A nanobody interface against Metallosphaera ubiquitin

The target was ubiquitin from the archaeon Metallosphaera, and the sequence used may represent one domain of the protein.

Target sequence: MVKVVLRGPLVSIFSGNEFSVKGDNLISILSKIDKRGIIVSDGRIKPGYLILVNGMDFRLLKKEVLEDSDTVDIIPINHGG

The binder was a 118-residue nanobody with this starting sequence: EVQLVESGGGLVQPGGSLRLSCTASGMISNILVMGWYRQAPGNQRELAATILSGGSTVYADSVKGRFTISRDKNTVYLQMNSLKPEDTAVYYCHLLILVSDDDEEFYWGQGTQVTVSS

Predicted structure:
Amino acid sequence: MVKVVLRGPLVSIFSGNEFSVKGDNLISILSKIDKRGIIVSDGRIKPGYLILVNGMDFRLLKKEVLEDSDTVDIIPINHGG
Amino acid sequence: EVQLVESGGGLVQPGGSLRLSCTASGMISNILVMGWYRQAPGNQRELAATILSGGSTVYADSVKGRFTISRDKNTVYLQMNSLKPEDTAVYYCHLLILVSDDDEEFYWGQGTQVTVSS
């Protein structure tokens, strides 16, 4: 299970700050908790989030396959508008 | 294209201080994130400190209370106090910008070496 840690306003929106999610694909894992499409839409992560996998921005991962020991932090950037 | 230029690295004794700076230049649109990652030999690159466009900051647990990040327009600064040998790494400036409604671009600097050694 991949651990997903939510920060800031996301904690209230999802009524929790930590979720364990089965899967090995970042978008698929996020879609399982993001039923309303607040973070993921049309198979893509929406702009305005800092998403870290073991402290590294998801855009910098050499491969897109996650492991059960991985931690994903999701932090809203809060970029006005 | 967008360029990031770091400065301020160097060799310092344990307990010392350094101040890193990084300036973004080029076609800079809406800046979402600016900050610093670091990579020690044999480790993967990890976030050290970053500042979000809303003003909130994110620090690695290992640097909280010792490092302070600040931003002035296109320049980000990292004040590093009470440095430890464990802080030895190449520090990479990073920038995340919004280039269109759904398109974000992430940029790296070339890195600046910080060495904390007695």

The target site comprised the strand residues Arg7, Leu50, Leu52 and Ile75, the helical residues Arg59 and Leu60, and loops bearing Arg44, Asn54 to Asp57, and Ile77 to Gly80. All structures and binding outcomes reported here came from computation, and none was measured.

In the starting model, binder Leu32, Val33 and Leu52 gathered around target Ile77, and binder Val58 lay near target Ile75. Binder Glu104 formed a salt bridge with target Arg59, while binder Phe106 and Trp108 rested on target Leu60. Framework residues Tyr37 and Leu47 made hydrogen bonds to the target backbone at Asp57 and Gly55, respectively.

A script chose the mutations, all in the binder. Each variant was built from and compared with the parent sequence, meaning the best design up to that point. Numbering is sequential along each chain and follows no antibody scheme.

1. According to the prediction, the variant carrying Leu32Phe, Ser53His and Asp102Met bound worse than the parent sequence, and it was dropped. In the parent, Leu32 of CDR1 lay against target Ile77. Ser53 of CDR2 only grazed target Ile77 to His79, and Asp102 of CDR3 was at the margin of target Arg44 and Pro47. The variant could not be placed reliably on the target. The larger side chains may have crowded the interface, but their effects were not separated.

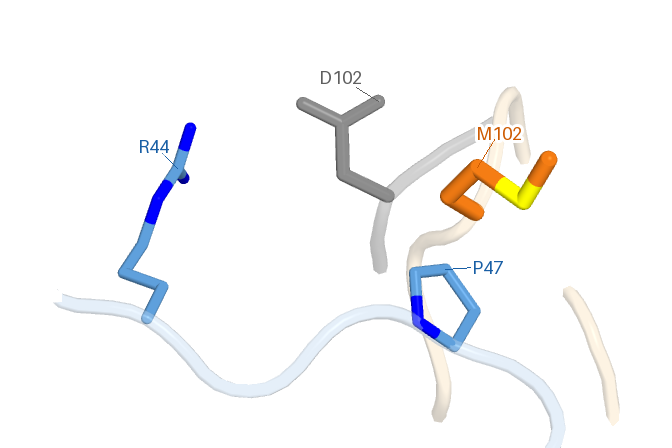
Asp102Met near target Arg44 and Pro47, with the variant laid onto the parent pose; in the close-ups, old side chains are gray, new ones orange and target residues blue. In every panel, a dashed line is a polar contact in that particular model; some don't hold up in repeat predictions, and the text doesn't count them.

2. In the presence of Leu52Phe alone, predicted binding was diminished, and the parent was kept. Binder Leu52, in CDR2, had contacted target Ile77, whereas the phenylalanine variant had no dependable binding geometry. Both side chains are hydrophobic, so the rigid, wider ring may have been a poor fit among the neighbors it had in this sequence.

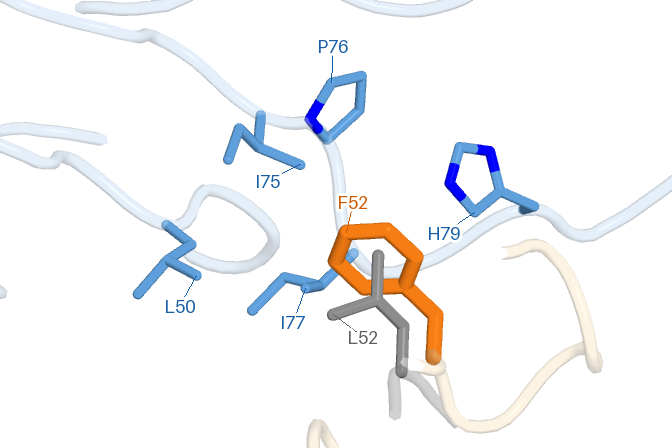
Leu52Phe with target Leu50, Ile75, Pro76, Ile77 and His79.

3. For Val33Tyr, predicted affinity improved. The valine, in CDR1, had touched target Ile77, while the tyrosine lay against target Leu50 and hydrogen-bonded to target Asp57. Tyrosine combines a nonpolar ring with a hydroxyl, which probably suited a spot where a leucine adjoins a carboxylate. Binder Leu47 also gained contact with target Leu52, and binder Gly54 formed a backbone hydrogen bond with target Ile77, although binder Glu104 lost its bond to the backbone of target Gly48. This variant became the parent.

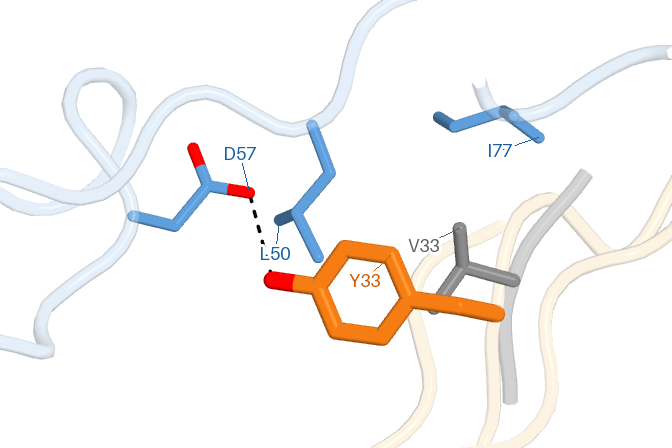
Val33Tyr with target Leu50, Asp57 and Ile77.

4. The modelled interaction of the variant combining Leu52Phe, Val58Tyr and Leu96Ser gained strength over the parent. In CDR2, Phe52 kept the leucine's contact with target Ile77 and extended to target Leu50 and Ile75. Tyr58 covered target Leu52 and Ile75, where valine had only brushed Ile75. In CDR3, Ser96 gave up the leucine's contact with target Arg59.

Elsewhere, binder Ser56 hydrogen-bonded to the backbone of target Ile77 as the Gly54 bond disappeared, and binder Asp61 formed a salt bridge with target Arg7. Binder Glu104 came close to the like-charged target Asp57. Broader aromatic coverage of the hydrophobic strands plausibly explained the gain, though no mutation could be credited individually. Since Leu52Phe had been unfavorable in variant 2, its effect seemed to depend on the surrounding residues. All three mutations were carried forward.

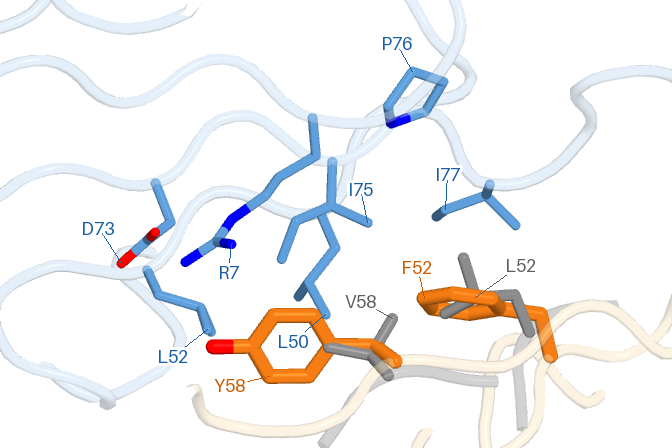
Leu52Phe and Val58Tyr with target Arg7, Leu50, Leu52, Ile75 and Ile77.

5. Predicted binding by the Phe106Asn variant trailed that of the parent by a wide margin, and the mutation was rejected. The CDR3 phenylalanine had rested on target Arg59 and Leu60, and with asparagine the model settled on no reliable arrangement. A small amide offers little surface to a leucine or to the aliphatic stem of an arginine, and this parent apparently could not compensate.

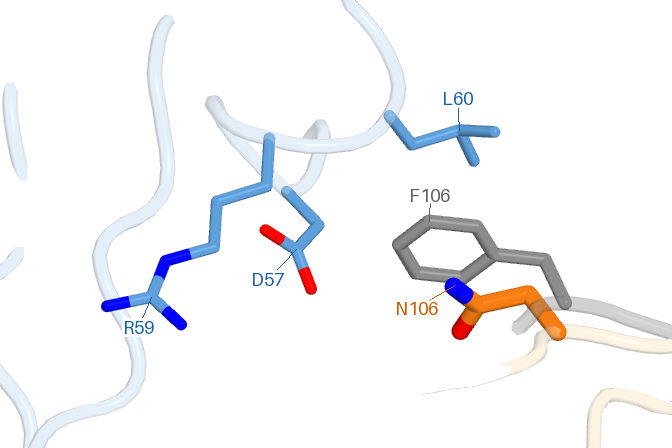
Phe106Asn near target Asp57, Arg59 and Leu60, with the variant laid onto the parent pose.

6. The variant with Ser56Gly, Tyr58Phe and Phe106Leu was predicted to bind far worse than the parent, which was retained. Gly56 lost the serine's hydrogen bond to the backbone of target Ile77. Phe58 kept target Leu52 and Ile75 and added target Arg7, while Leu106 held target Leu60 but no longer reached Arg59. Binder Tyr37 also lost its bond to the backbone of target Asp57. The lost hydrogen bonds and smaller CDR3 contact may have outweighed several gains: binder Tyr33 reached target Ile77, binder Asp102 reached target Pro47, and binder Glu104 was no longer close to target Asp57.

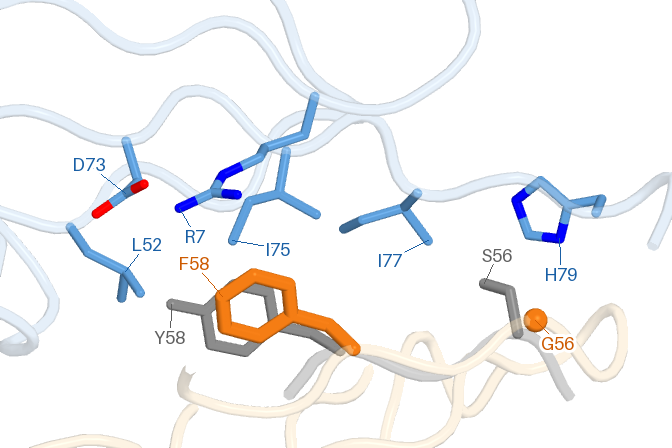
Tyr58Phe and Ser56Gly with target Arg7, Leu52, Ile75, Ile77 and His79.

7. With Glu105Asp, computed binding appeared essentially unaffected. Neither side chain at this CDR3 position made a persistent contact with the target. The mutation shortened the residue and preserved its charge, so there was little for the interface to register. The parent kept Glu105.

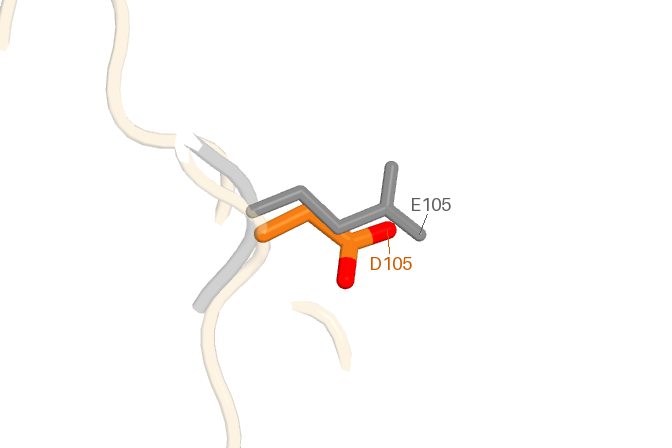
Glu105Asp, with no target residue close enough to be drawn.

8. For Tyr33Asn, Tyr58Lys and Phe106Leu together, predicted affinity was severely compromised, and the variant was discarded. The mutations removed the rings that had met target Leu50 and Asp57 (Tyr33), Leu52 and Ile75 (Tyr58), and Arg59 and Leu60 (Phe106). No trustworthy complex emerged. Loss of nonpolar surface across the site was a likely cause, and Lys58 may also have brought a positive charge near target Arg7.

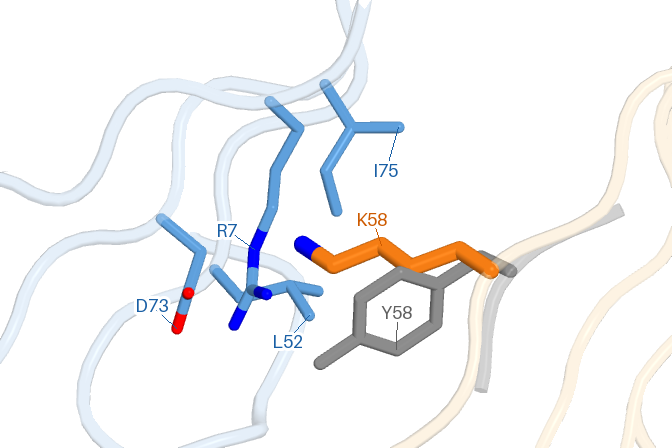
Tyr58Lys near target Arg7, Leu52, Asp73 and Ile75, with the variant laid onto the parent pose.

9. The modelled interaction of the variant with Tyr33Ser, Asp101Trp and Glu104Trp lost much of the parent's strength, and none of the mutations was adopted. Ser33 reached neither target Leu50 nor Asp57, and binder Phe52 lost contact with target Ile75. In CDR3, Trp101 merely skimmed target Arg44, as the aspartate had skimmed Arg59. Trp104 still lay against target Arg59, shedding both the salt bridge and the charge conflict with target Asp57. The added bulk apparently did not make up for the lost contacts.

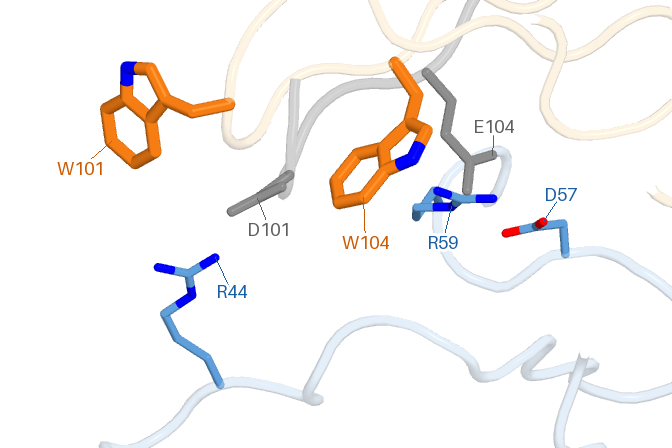
Glu104Trp and Asp101Trp with target Arg44, Asp57 and Arg59.

10. Predicted binding by the variant with Asn30Gly, Tyr33Val and Phe52Leu fell far behind that of the parent, which remained in place. Asn30, in CDR1, had made no lasting target contact. The other two mutations restored the starting residues, removing the rings that shared target Leu50 and the hydroxyl that met target Asp57. The variant's position on the target was uncertain, possibly because the smaller side chains left this patch underfilled.

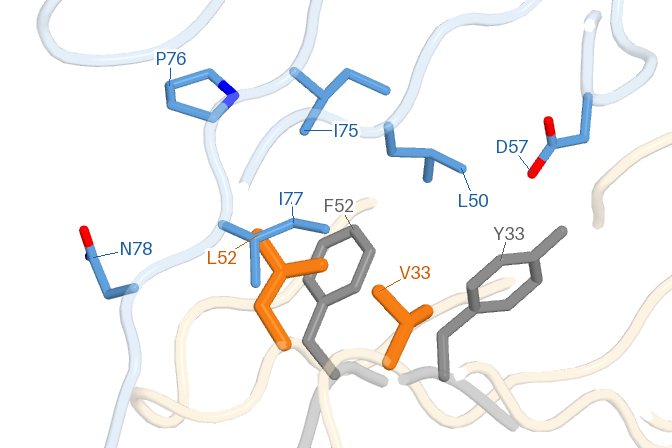
Phe52Leu and Tyr33Val with target Leu50, Asp57, Ile75 and Ile77.

11. According to the prediction, the variant with Ser56Phe, Leu98Glu and Glu104Gln bound better than the parent. In CDR2, Phe56 traded the serine's backbone hydrogen bond at target Ile77 for contact with target Asn78 and His79. Position 98, in CDR3, had no stable target contact before or after. Gln104 stayed against target Arg59, losing the salt bridge but also the like-charge pairing with target Asp57. Coverage of the target's C-terminal loop and relief of repulsion were both plausible contributors, and they were not tested separately. This variant became the parent.

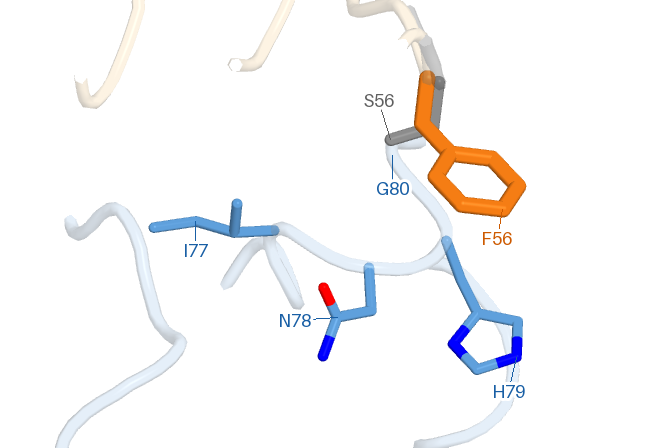
Ser56Phe with target Ile77, Asn78, His79 and Gly80.

12. In the presence of Ser53Asp, Gln104Glu and Phe106Asn, predicted binding was greatly diminished, and the variant was set aside. Ser53 had not engaged the target consistently, whereas Gln104 had contacted target Arg59, and Phe106 both Arg59 and Leu60. The model gave no reliable placement. As in variant 5, a carboxylate at position 104, potentially close to target Asp57, was combined with loss of the ring at 106. The new charge at position 53 may also have contributed.

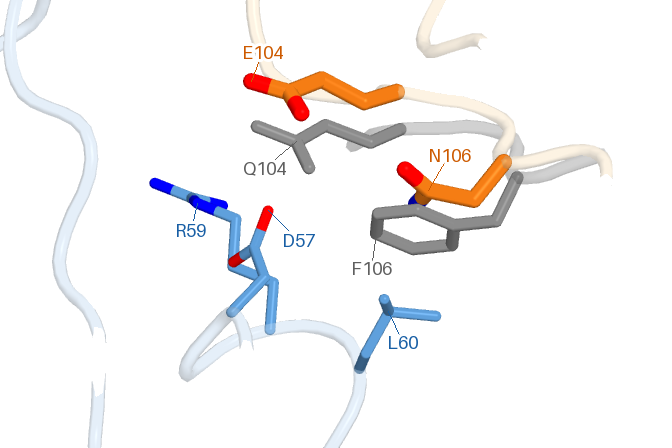
Gln104Glu and Phe106Asn near target Asp57, Arg59 and Leu60, with the variant laid onto the parent pose.

13. For Phe106Asn alone on this parent, predicted affinity was about unaltered. Asn106 retained contact with target Leu60 but not Arg59, and binder Gln104 gained a hydrogen bond to target Asp57. An amide can donate such a bond, whereas a charged glutamate cannot. This may explain why the mutation was tolerated here but not in variants 5 and 12, although those differed at other positions too. With no clear gain, Phe106 was retained.

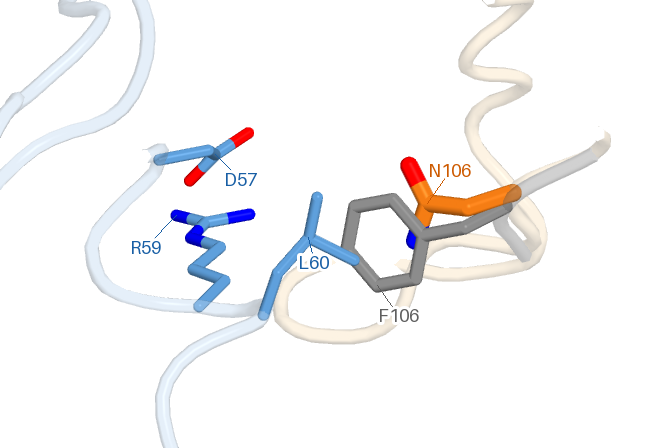
Phe106Asn with target Asp57, Arg59 and Leu60.

14. The modelled interaction of the variant with Phe52Leu, Tyr58Leu and Phe106Leu was much weaker than that of the parent, which was kept. The CDR2 rings had spanned target Leu50, Leu52, Ile75 and Ile77, and Phe106 had covered target Arg59 and Leu60. With the leucines, no well-defined complex was obtained. Hydrophobicity alone therefore seemed insufficient, and the reach and flat shape of the rings probably mattered at one or more of these positions.

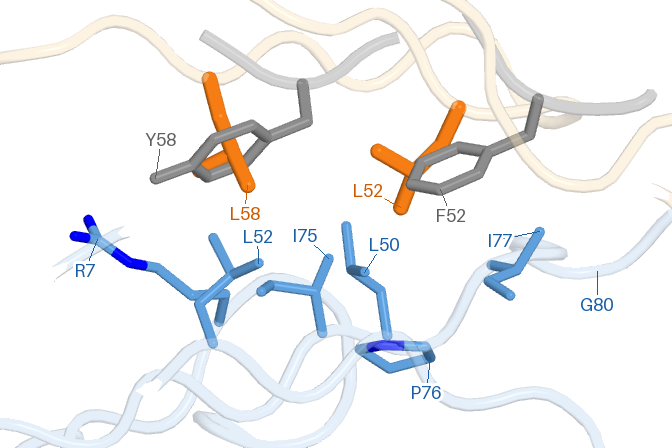
Phe52Leu and Tyr58Leu with target Arg7, Leu50, Leu52, Ile75 and Ile77.

15. Predicted binding by the Gln104Ser variant trailed far behind that of the parent, so Gln104 stayed. The glutamine had lain against target Arg59, and the serine made a hydrogen bond to that residue instead. An exposed hydrogen bond competes with water and may have been worth less than the longer side chain's surface contact. The contacts did not fully explain so large a drop.

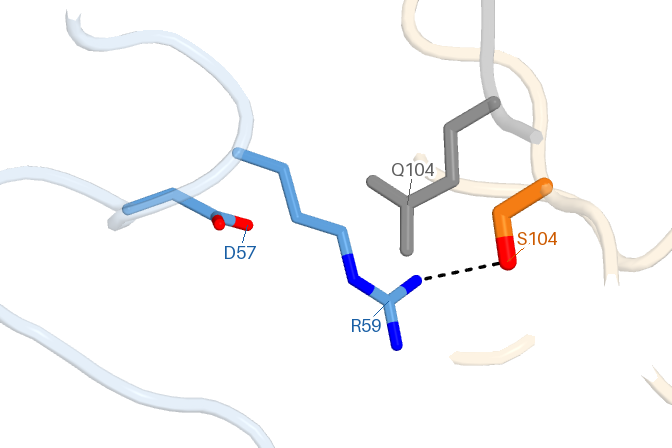
Gln104Ser with target Asp57 and Arg59.

16. The variant with Tyr33Asn, Tyr58Gln and Asp102Leu was predicted to bind far worse than the parent and was not pursued. Smaller amides replaced the tyrosines that had covered target Leu50, Leu52 and Ile75. Leucine could not maintain the salt bridge that Asp102 made with target Arg44 in this parent. The binding mode was unresolved, and either the nonpolar or the electrostatic loss could have contributed.

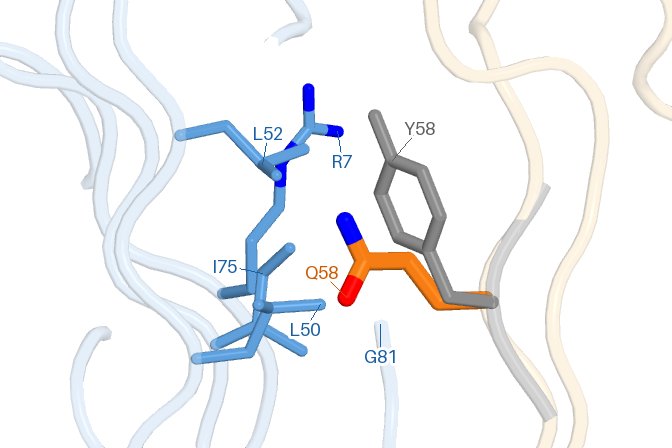
Tyr58Gln near target Arg7, Leu50, Leu52 and Ile75, with the variant laid onto the parent pose.

17. With Phe52Gly, Tyr58Gln and Asp102Ser, computed binding appeared sharply reduced, and the parent was unchanged. Glycine removed the side chain that had spanned target Leu50, Ile75 and Ile77. Glutamine put a polar group where tyrosine had met target Leu52 and Ile75, and serine removed the charge paired with target Arg44. The variant could not be positioned with confidence. Binder Tyr33 was still present, suggesting that it could not sustain the interface through these losses.

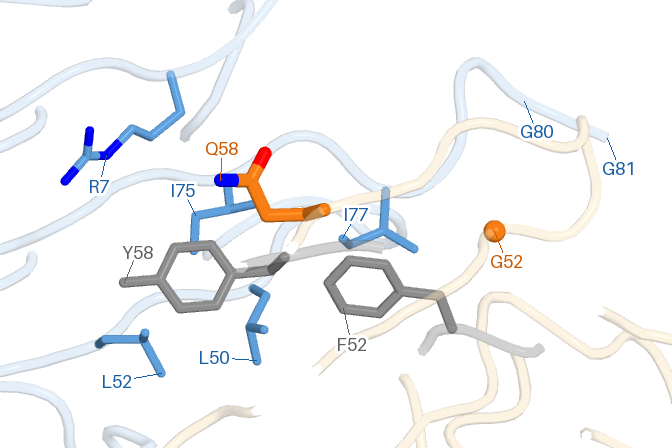
Tyr58Gln and Phe52Gly with target Arg7, Leu50, Leu52, Ile75 and Ile77.

18. For Tyr58Phe, His94Pro and Phe106Trp together, predicted affinity was heavily compromised, and the variant was rejected. Tyr58 had contacted target Leu52 and Ile75, Phe106 had contacted target Arg59 and Leu60, and His94, at the base of CDR3, had only lightly touched Leu60. No dependable structure resulted, although positions 58 and 106 remained aromatic. Proline may have distorted the backbone leading into CDR3, or tryptophan may have been too large, but the contacts did not identify a cause.

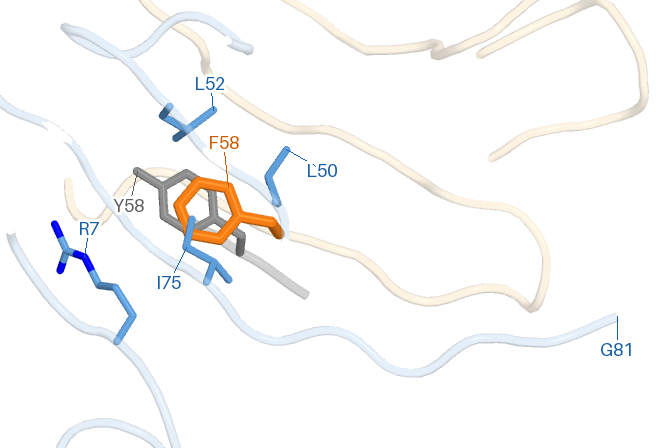
Tyr58Phe with target Arg7, Leu50, Leu52 and Ile75.

19. The modelled interaction of the variant with Tyr33Val, Phe52Leu and Tyr58Val was far weaker than that of the parent, which was retained. These reversions to the starting residues removed the rings covering target Leu50, Leu52, Ile75 and Ile77, along with the hydrogen bond from Tyr33 to target Asp57. The model found no convincing placement, even with Phe56 and Gln104 present. The later mutations thus seemed to rely on this aromatic group.

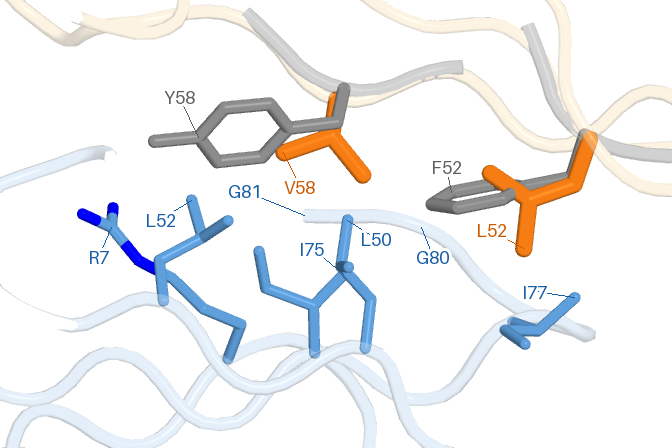
Phe52Leu and Tyr58Val near target Arg7, Leu50, Leu52, Ile75 and Ile77, with the variant laid onto the parent pose.

The best design overall was variant 11, which differed from the start by Val33Tyr, Leu52Phe, Ser56Phe, Val58Tyr, Leu96Ser, Leu98Glu and Glu104Gln. It was predicted to bind far better than the starting nanobody, and its interface was modelled with moderate confidence.

Final sequence: EVQLVESGGGLVQPGGSLRLSCTASGMISNILYMGWYRQAPGNQRELAATIFSGGFTYYADSVKGRFTISRDKNTVYLQMNSLKPEDTAVYYCHLSIEVSDDDQEFYWGQGTQVTVSS

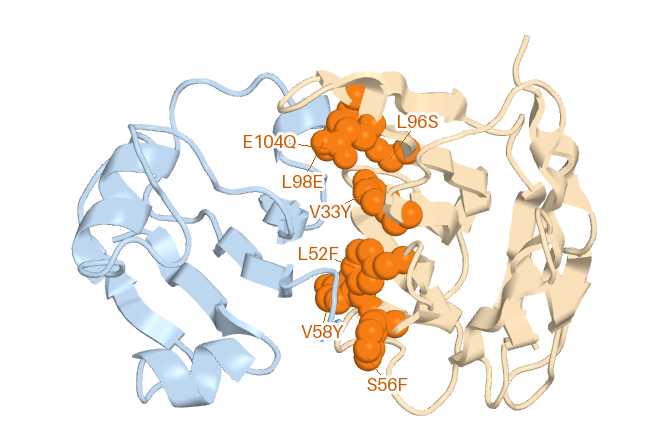
The whole final complex, with the target in pale blue, the binder in pale orange and the side chains that differ from the start as orange spheres.

The predictions favored aromatic coverage of the hydrophobic patch formed by target Leu50, Leu52, Ile75 and Ile77. Binder Tyr33, whose hydroxyl also reached target Asp57, was the only improvement isolated by a single mutation. Phe52 and Tyr58 completed the patch as part of a group, and Phe56 extended the contact to target Asn78 and His79. Beside this patch, framework Tyr37 and Leu47 retained their hydrogen bonds to the target backbone at Asp57 and Gly55.

At target Arg59 and Leu60, the predictions favored a long, neutral side chain such as glutamine at binder position 104, with Phe106 and Trp108 supplying nonpolar surface. Asparagine at 106 was tolerated only in a parent containing Gln104. Acidic binder residues at 61 and 102 paired with target Arg7 and Arg44, respectively, although their value was not tested in isolation.

The predictions argued against replacing the rings at binder positions 33, 52 and 58 with smaller aliphatic or polar residues, and against shortening Gln104 to serine. Less directly, they disfavored an acidic side chain next to target Asp57. Because Leu52Phe and Phe106Asn each fared differently in different backgrounds, the modelled interface was best served by side chains chosen to fit their neighbors as well as the target.